# Side-chain replacements in a nanobody against an outer membrane protein chaperone

Target, outer membrane protein chaperone: MRESVPAKAAEAKLKVEFQKRGEELENLAKKLKATAEKYEKDAPLLSESDRVVRQREITELDQAFKRKQRSYNEDVNQRQNEEIASLVERAQKVIKQIAEAEKIDLVLQDSVYHSARIDITDKVLKALSK

Starting nanobody, numbered sequentially: QGQLVESGGGLVQPGGSLRLSCADAGSFFFAFYVGWYRQAPGKERELVARIGVGASTNYADFVKGRFTISRDNAKSTLYLQMNSLKPEDTAMYYCAKANFGSSLSDVAYWGQGTRVTVSA

Folding the sequences together gives this model.
Amino acid sequence: MRESVPAKAAEAKLKVEFQKRGEELENLAKKLKATAEKYEKDAPLLSESDRVVRQREITELDQAFKRKQRSYNEDVNQRQNEEIASLVERAQKVIKQIAEAEKIDLVLQDSVYHSARIDITDKVLKALSK
Amino acid sequence: QGQLVESGGGLVQPGGSLRLSCADAGSFFFAFYVGWYRQAPGKERELVARIGVGASTNYADFVKGRFTISRDNAKSTLYLQMNSLKPEDTAMYYCAKANFGSSLSDVAYWGQGTRVTVSA
Repeated sequence: MRESVPAKAAEAKLKVEFQKRGEELENLAKKLKATAEKYEKDAPLLSESDRVVRQREITELDQAFKRKQRSYNEDVNQRQNEEIASLVERAQKVIKQIAEAEKIDLVLQDSVYHSARIDITDKVLKALSK
Repeated sequence: QGQLVESGGGLVQPGGSLRLSCADAGSFFFAFYVGWYRQAPGKERELVARIGVGASTNYADFVKGRFTISRDNAKSTLYLQMNSLKPEDTAMYYCAKANFGSSLSDVAYWGQGTRVTVSA
């Protein structure tokens, strides 16, 4: 299967995006932990109003982290599903081309038995290789 | 989808070293938290070390500075440098790709495992 230059550029951009988002998530997790730990140490010495402000900051950081984490995981899953679907589509095209070229009327994914003579798996794998 | 293949296990004497490798033939290695888990006979599988997308590391308490996890996103490979090995480190070691979190339910894909045996 050939990929166009725009498709390769889009993939490289996606890798950069996910790495950046992952680093932001990790930094936010560190900030949340540090802020919570500092609050625990400071709290006996804070006024009631200062404690409320600090607790709200922690809550806002936690909520922001959870939103970004969920979005990240969903986006990774979506891109993996799209890649699987693309691979399946390419394989089906290659299988059809091989079957037509070799005058095969039926191709099975699974069988109880088949001889090596009618097994086209290696041909399909070679045709899918770059 | 991930297909993870571990290597580098073996038999080593106490105090020795091993370097485990895990190659990811799947896609999107760079987007996952990746880690090493281990399971001794009759024990539950447990986290050894995990490394995040931004290279943040997390080690189990029993590691105590003896192991170092690293990743090479260009080669889609995860490593575990294991030093000062002890008999209690004897286990099957598994590579994993995971979502955020350290529980077993967060693991999306497991490798087949590589055996590490530490005995005199």

All structures were computer models, and effects on binding were predicted from them rather than measured.

## CDR1 and its neighbouring loops

The first design combined A31->Y and Y33->K in CDR1 with V53->Q in CDR2, and was predicted to impair binding severely. In the starting baseline, A31 lay against target V76 and V53 against target G22, with backbone hydrogen bonds to target Y72 and E26, respectively. The variant could not be placed reliably, and no single replacement could be blamed.

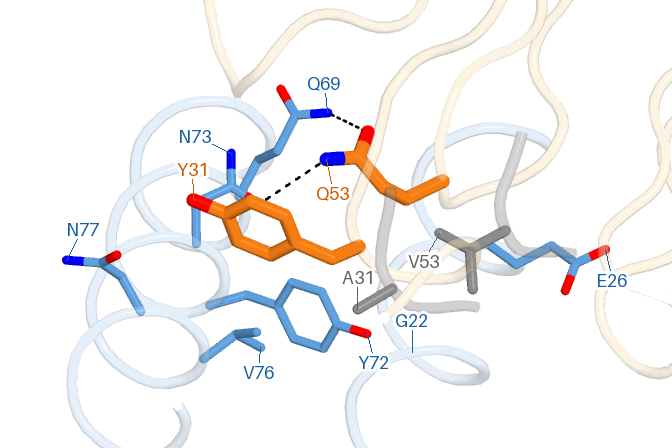
A31->Y and V53->Q near target G22, E26, Y72 and V76, with old side chains gray, new ones orange and target residues blue. Throughout, dashed lines are the polar contacts of just the one model drawn; the text goes by what most predictions agree on, which may be fewer bonds.

A31->F alone was also expected to hurt greatly. No dependable binding mode emerged, suggesting that a rigid ring did not fit where alanine had met target Y72 and V76.

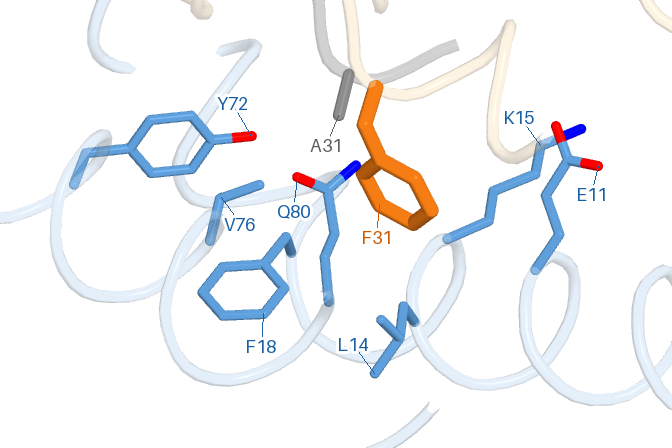
A31->F beside target F18, Y72 and V76.

Together, A31->M, A55->N in CDR2 and N99->Y in CDR3 were predicted to improve binding, and this design became the baseline. M31 kept alanine's contacts and also reached target L14, F18 and R79, perhaps because a flexible chain could adapt where a ring could not. Whereas N99 had only grazed target N73, Y99 rested against target N73 and V76 and hydrogen-bonded to target N77 and Q80. N55 remained peripheral. The contacts pointed to M31 and Y99, although neither was tested alone.

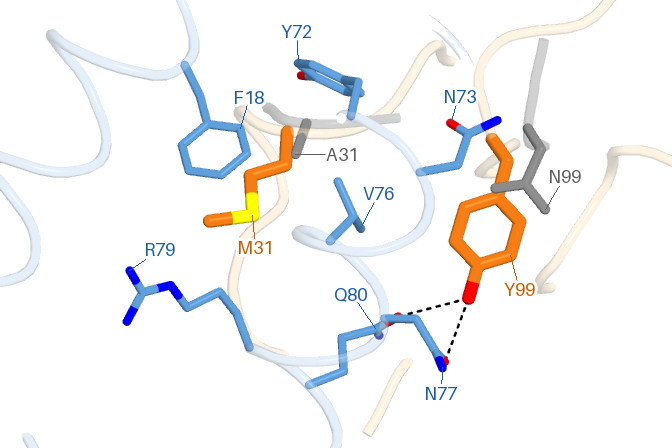
A31->M and N99->Y with target F18, N73, V76, N77 and Q80.

A design carrying F30->N, M31->F and Y33->R was predicted to impair binding sharply. It gave up F30's ring against target E11, L14 and K15, methionine's fit near target F18, and Y33's hydrogen bond to target E26. No credible complex remained, consistent with the earlier phenylalanine at position 31, though all three replacements may have contributed.

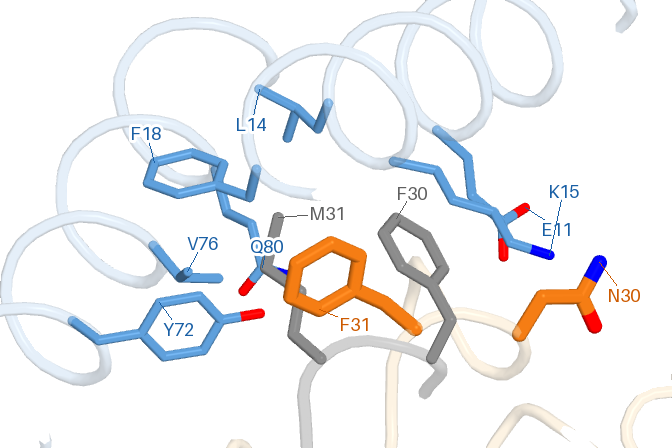
M31->F and F30->N near target E11, L14, K15 and F18.

Pairing G26->E with F32->D in CDR1 was expected to hurt badly. Binder G26 had no stable contact, whereas F32 had covered target V76 and Q80. The new orientation was uncertain, but a carboxylate facing valine was a plausible cause of the loss.

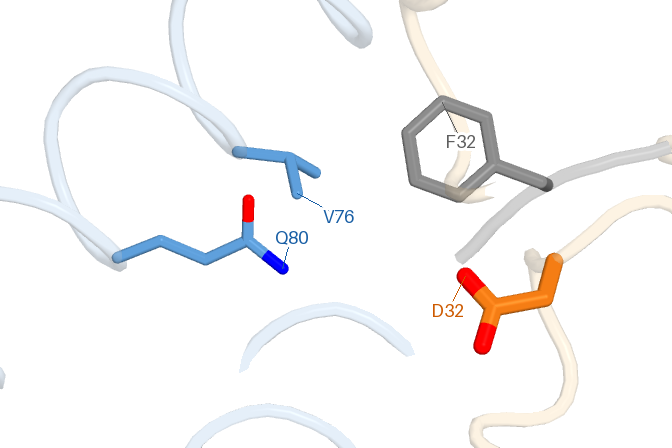
F32->D opposite target V76 and Q80.

## Aromatic positions in CDR3 and CDR1

F100->Y in CDR3 was predicted to impair binding severely. F100 had nestled against target L25, F65 and Q69 while its backbone bonded to target Q69 and N73. One added hydroxyl left the nanobody without a reliable placement, possibly because the site offered it neither room nor a polar partner.

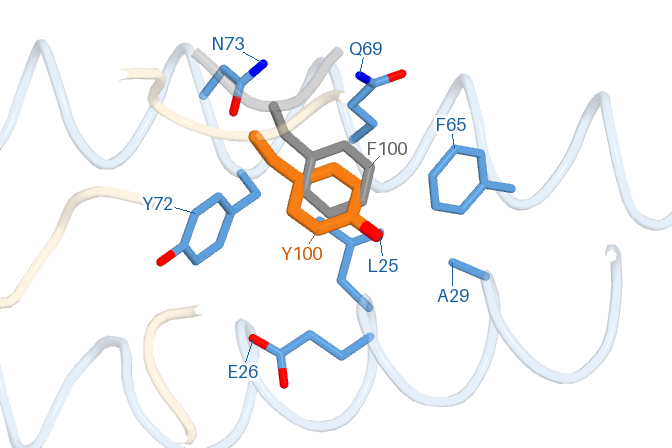
F100->Y among target L25, F65, Q69 and N73.

In CDR1, F32->W was expected to help, and it joined the baseline. Tryptophan touched the same target residues, V76 and Q80, and its larger ring may have covered them more fully. Elsewhere, binder Y33 gained contact with target Y72 and Y99 with target N77, while F28 drew away from target Q80 and M31 from target L14.

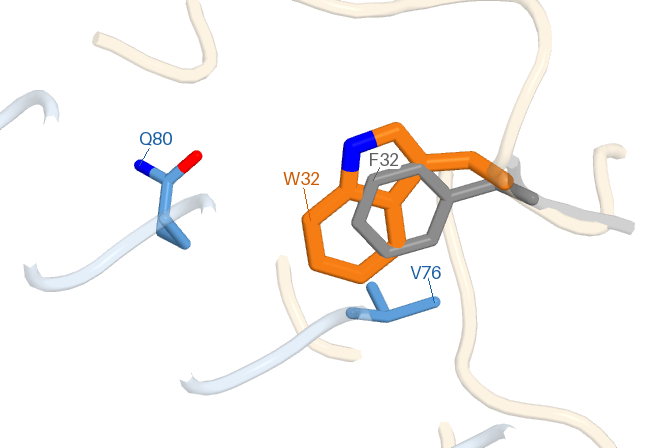
F32->W against target V76 and Q80.

## CDR2 and the surrounding contacts

The combination of Y33->N and G52->L was predicted to improve binding, and both were carried forward. N33 no longer engaged target E26 and Y72 as tyrosine had, but L52 leaned on target E26, which glycine had scarcely reached. Binder V53 and F100 both gained contact with target Y72, although F100 lost target F65 and its backbone bond to target Q69. Leucine may have filled space vacated by tyrosine, but the two effects were not separated.

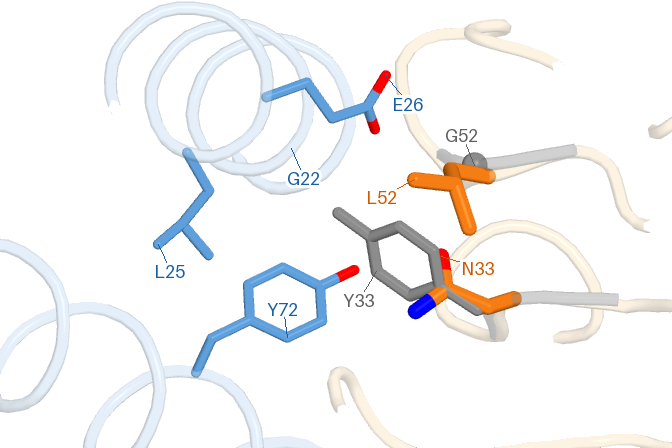
Y33->N and G52->L near target E26 and Y72.

V53->E was expected to hurt greatly. Valine had sat against target G22 and Y72, with its backbone bonded to target Q19 and E26. Glutamate gave no trustworthy arrangement, plausibly because it brought negative charge into a tight site near target E23 and E26.

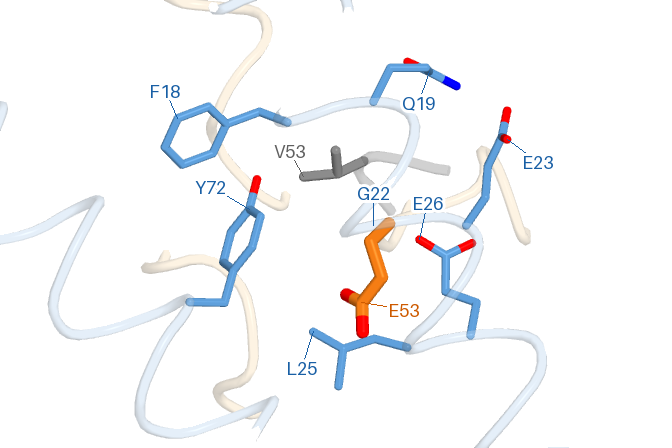
V53->E, overlaid on the baseline pose, near target G22, E23, E26 and Y72.

With V53->I and F100->N, a large impairment of binding was predicted. The complex could not be modelled with confidence. Asparagine removed the ring that had met target L25, Q69 and Y72, while isoleucine added bulk beside target G22, and either could have been responsible.

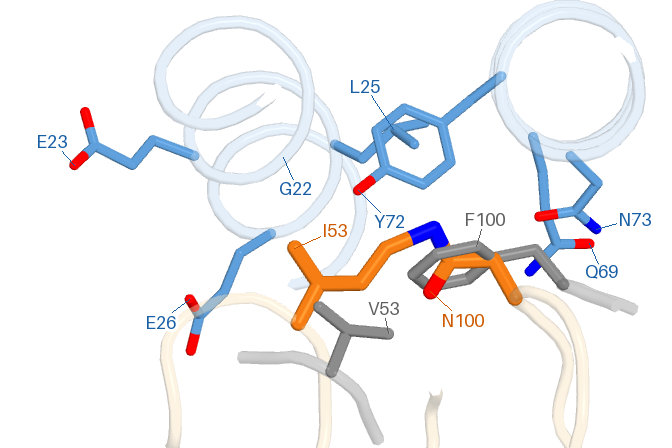
F100->N and V53->I with target G22, L25, Q69 and Y72.

Combining M31->L, V53->I and N55->G was likewise expected to hurt severely. L31 touched target L14, F18 and V76 but lacked methionine's contact with target R79 and backbone bond to target Y72. I53 still met target G22 and Y72, without valine's backbone bonds, and position 55 stayed marginal. Nonpolar contact apparently did not compensate for the lost hydrogen bonds.

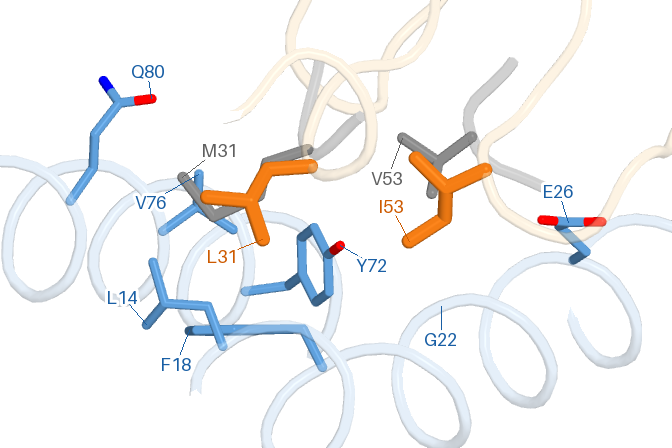
M31->L and V53->I near target L14, F18, G22 and Y72.

A design with F28->D in CDR1 and F100->E and Y109->I in CDR3 was predicted to impair binding heavily. It removed the rings of F28 at target R79, F100 at target L25, Q69 and Y72, and Y109, which had hydrogen-bonded to target Q80. No convincing placement remained to show which loss mattered most.

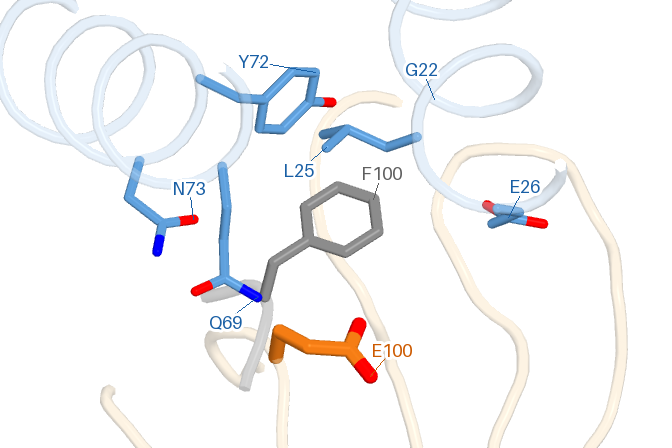
F100->E, overlaid on the baseline pose, beside target L25, Q69 and Y72.

V53->I by itself was expected to hurt greatly. Isoleucine kept target Y72 but shifted from target G22 to Q19 and lost the backbone bond to target E26. The shallow space over the target glycine seemed too small for one more carbon, which might also have accounted for both earlier designs containing I53.

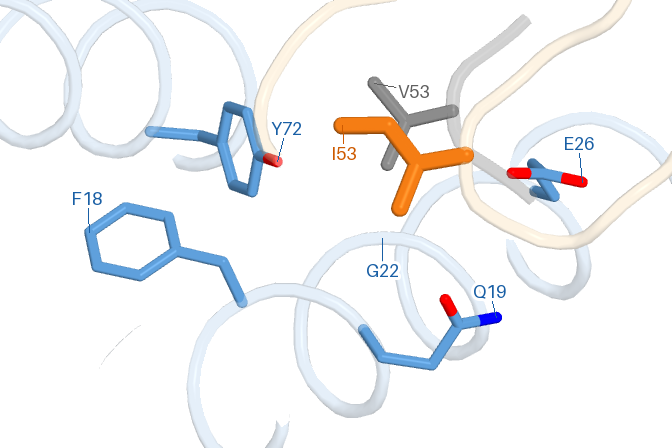
V53->I among target Q19, G22, E26 and Y72.

Jointly, L52->D, G54->H and Y109->S were predicted to impair binding sharply. L52 and the G54 backbone had both engaged target E26, and Y109 had held target Q80. With the new geometry unresolved, repulsion from aspartate, crowding by histidine and loss of the tyrosine all remained possible causes.

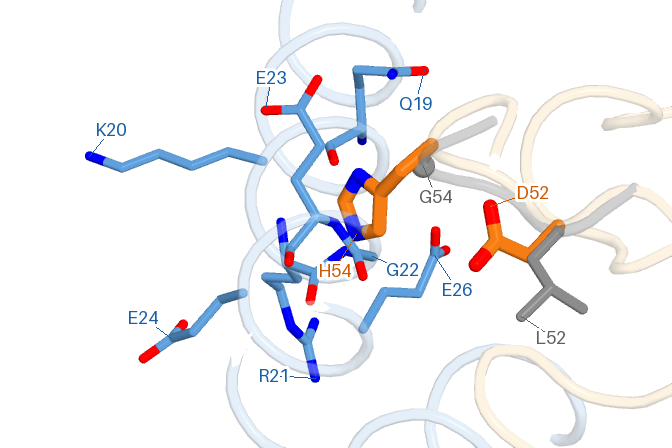
G54->H and L52->D, overlaid on the baseline pose, near target G22, E23 and E26.

## The edge of CDR1

S27->E was expected to hurt, though less drastically. Serine had hydrogen-bonded to target E83, whereas glutamate lay against target I84, perhaps repelled by the like charge. Binder F30 also lost contact with target F18, and M31 with target R79.

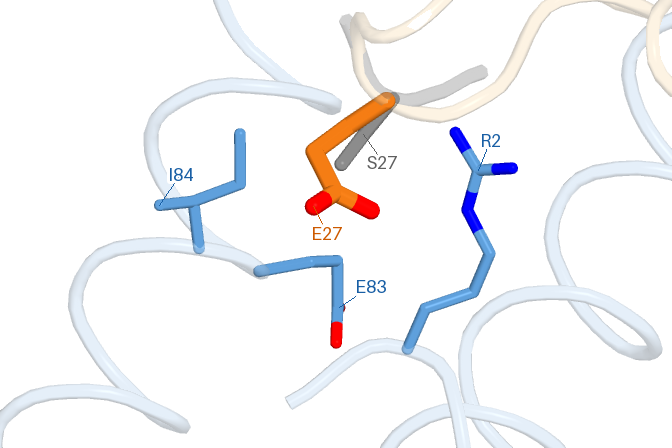
S27->E near target E83 and I84.

## The whole interface

The best design carried A31->M, F32->W, Y33->N, G52->L, A55->N and N99->Y. It was predicted to bind far better than the start, with moderate confidence in its modelled interface.

Its sequence: QGQLVESGGGLVQPGGSLRLSCADAGSFFFMWNVGWYRQAPGKERELVARILVGNSTNYADFVKGRFTISRDNAKSTLYLQMNSLKPEDTAMYYCAKAYFGSSLSDVAYWGQGTRVTVSA

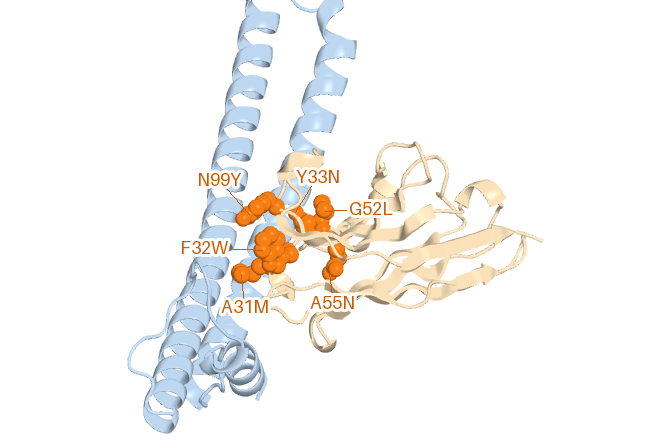
The final complex, with the target pale blue, the binder pale orange and side chains that differ from the start as orange spheres.

The predictions favored nonpolar side chains fitted closely to the target's helices, supported by hydrogen bonds. In CDR1, that meant F30 and a flexible M31 near target F18, a large aromatic W32 over target V76, and a small polar S27 at target E83. In CDR2, it meant a compact V53 over target G22, with L52 and the backbone of V53, G54 and S56 gathered around target E26. In CDR3, it meant phenylalanine at position 100 against target L25 and Y72, with Y99 and Y109 bonding to target N77 and Q80. Support for F30, M31, L52, G54, Y99 and Y109 came only from contacts and combined replacements, and S56 was never varied.

The predictions disfavored rings at position 31, acidic side chains facing nonpolar patches or target glutamates, and even the small enlargements V53->I and F100->Y.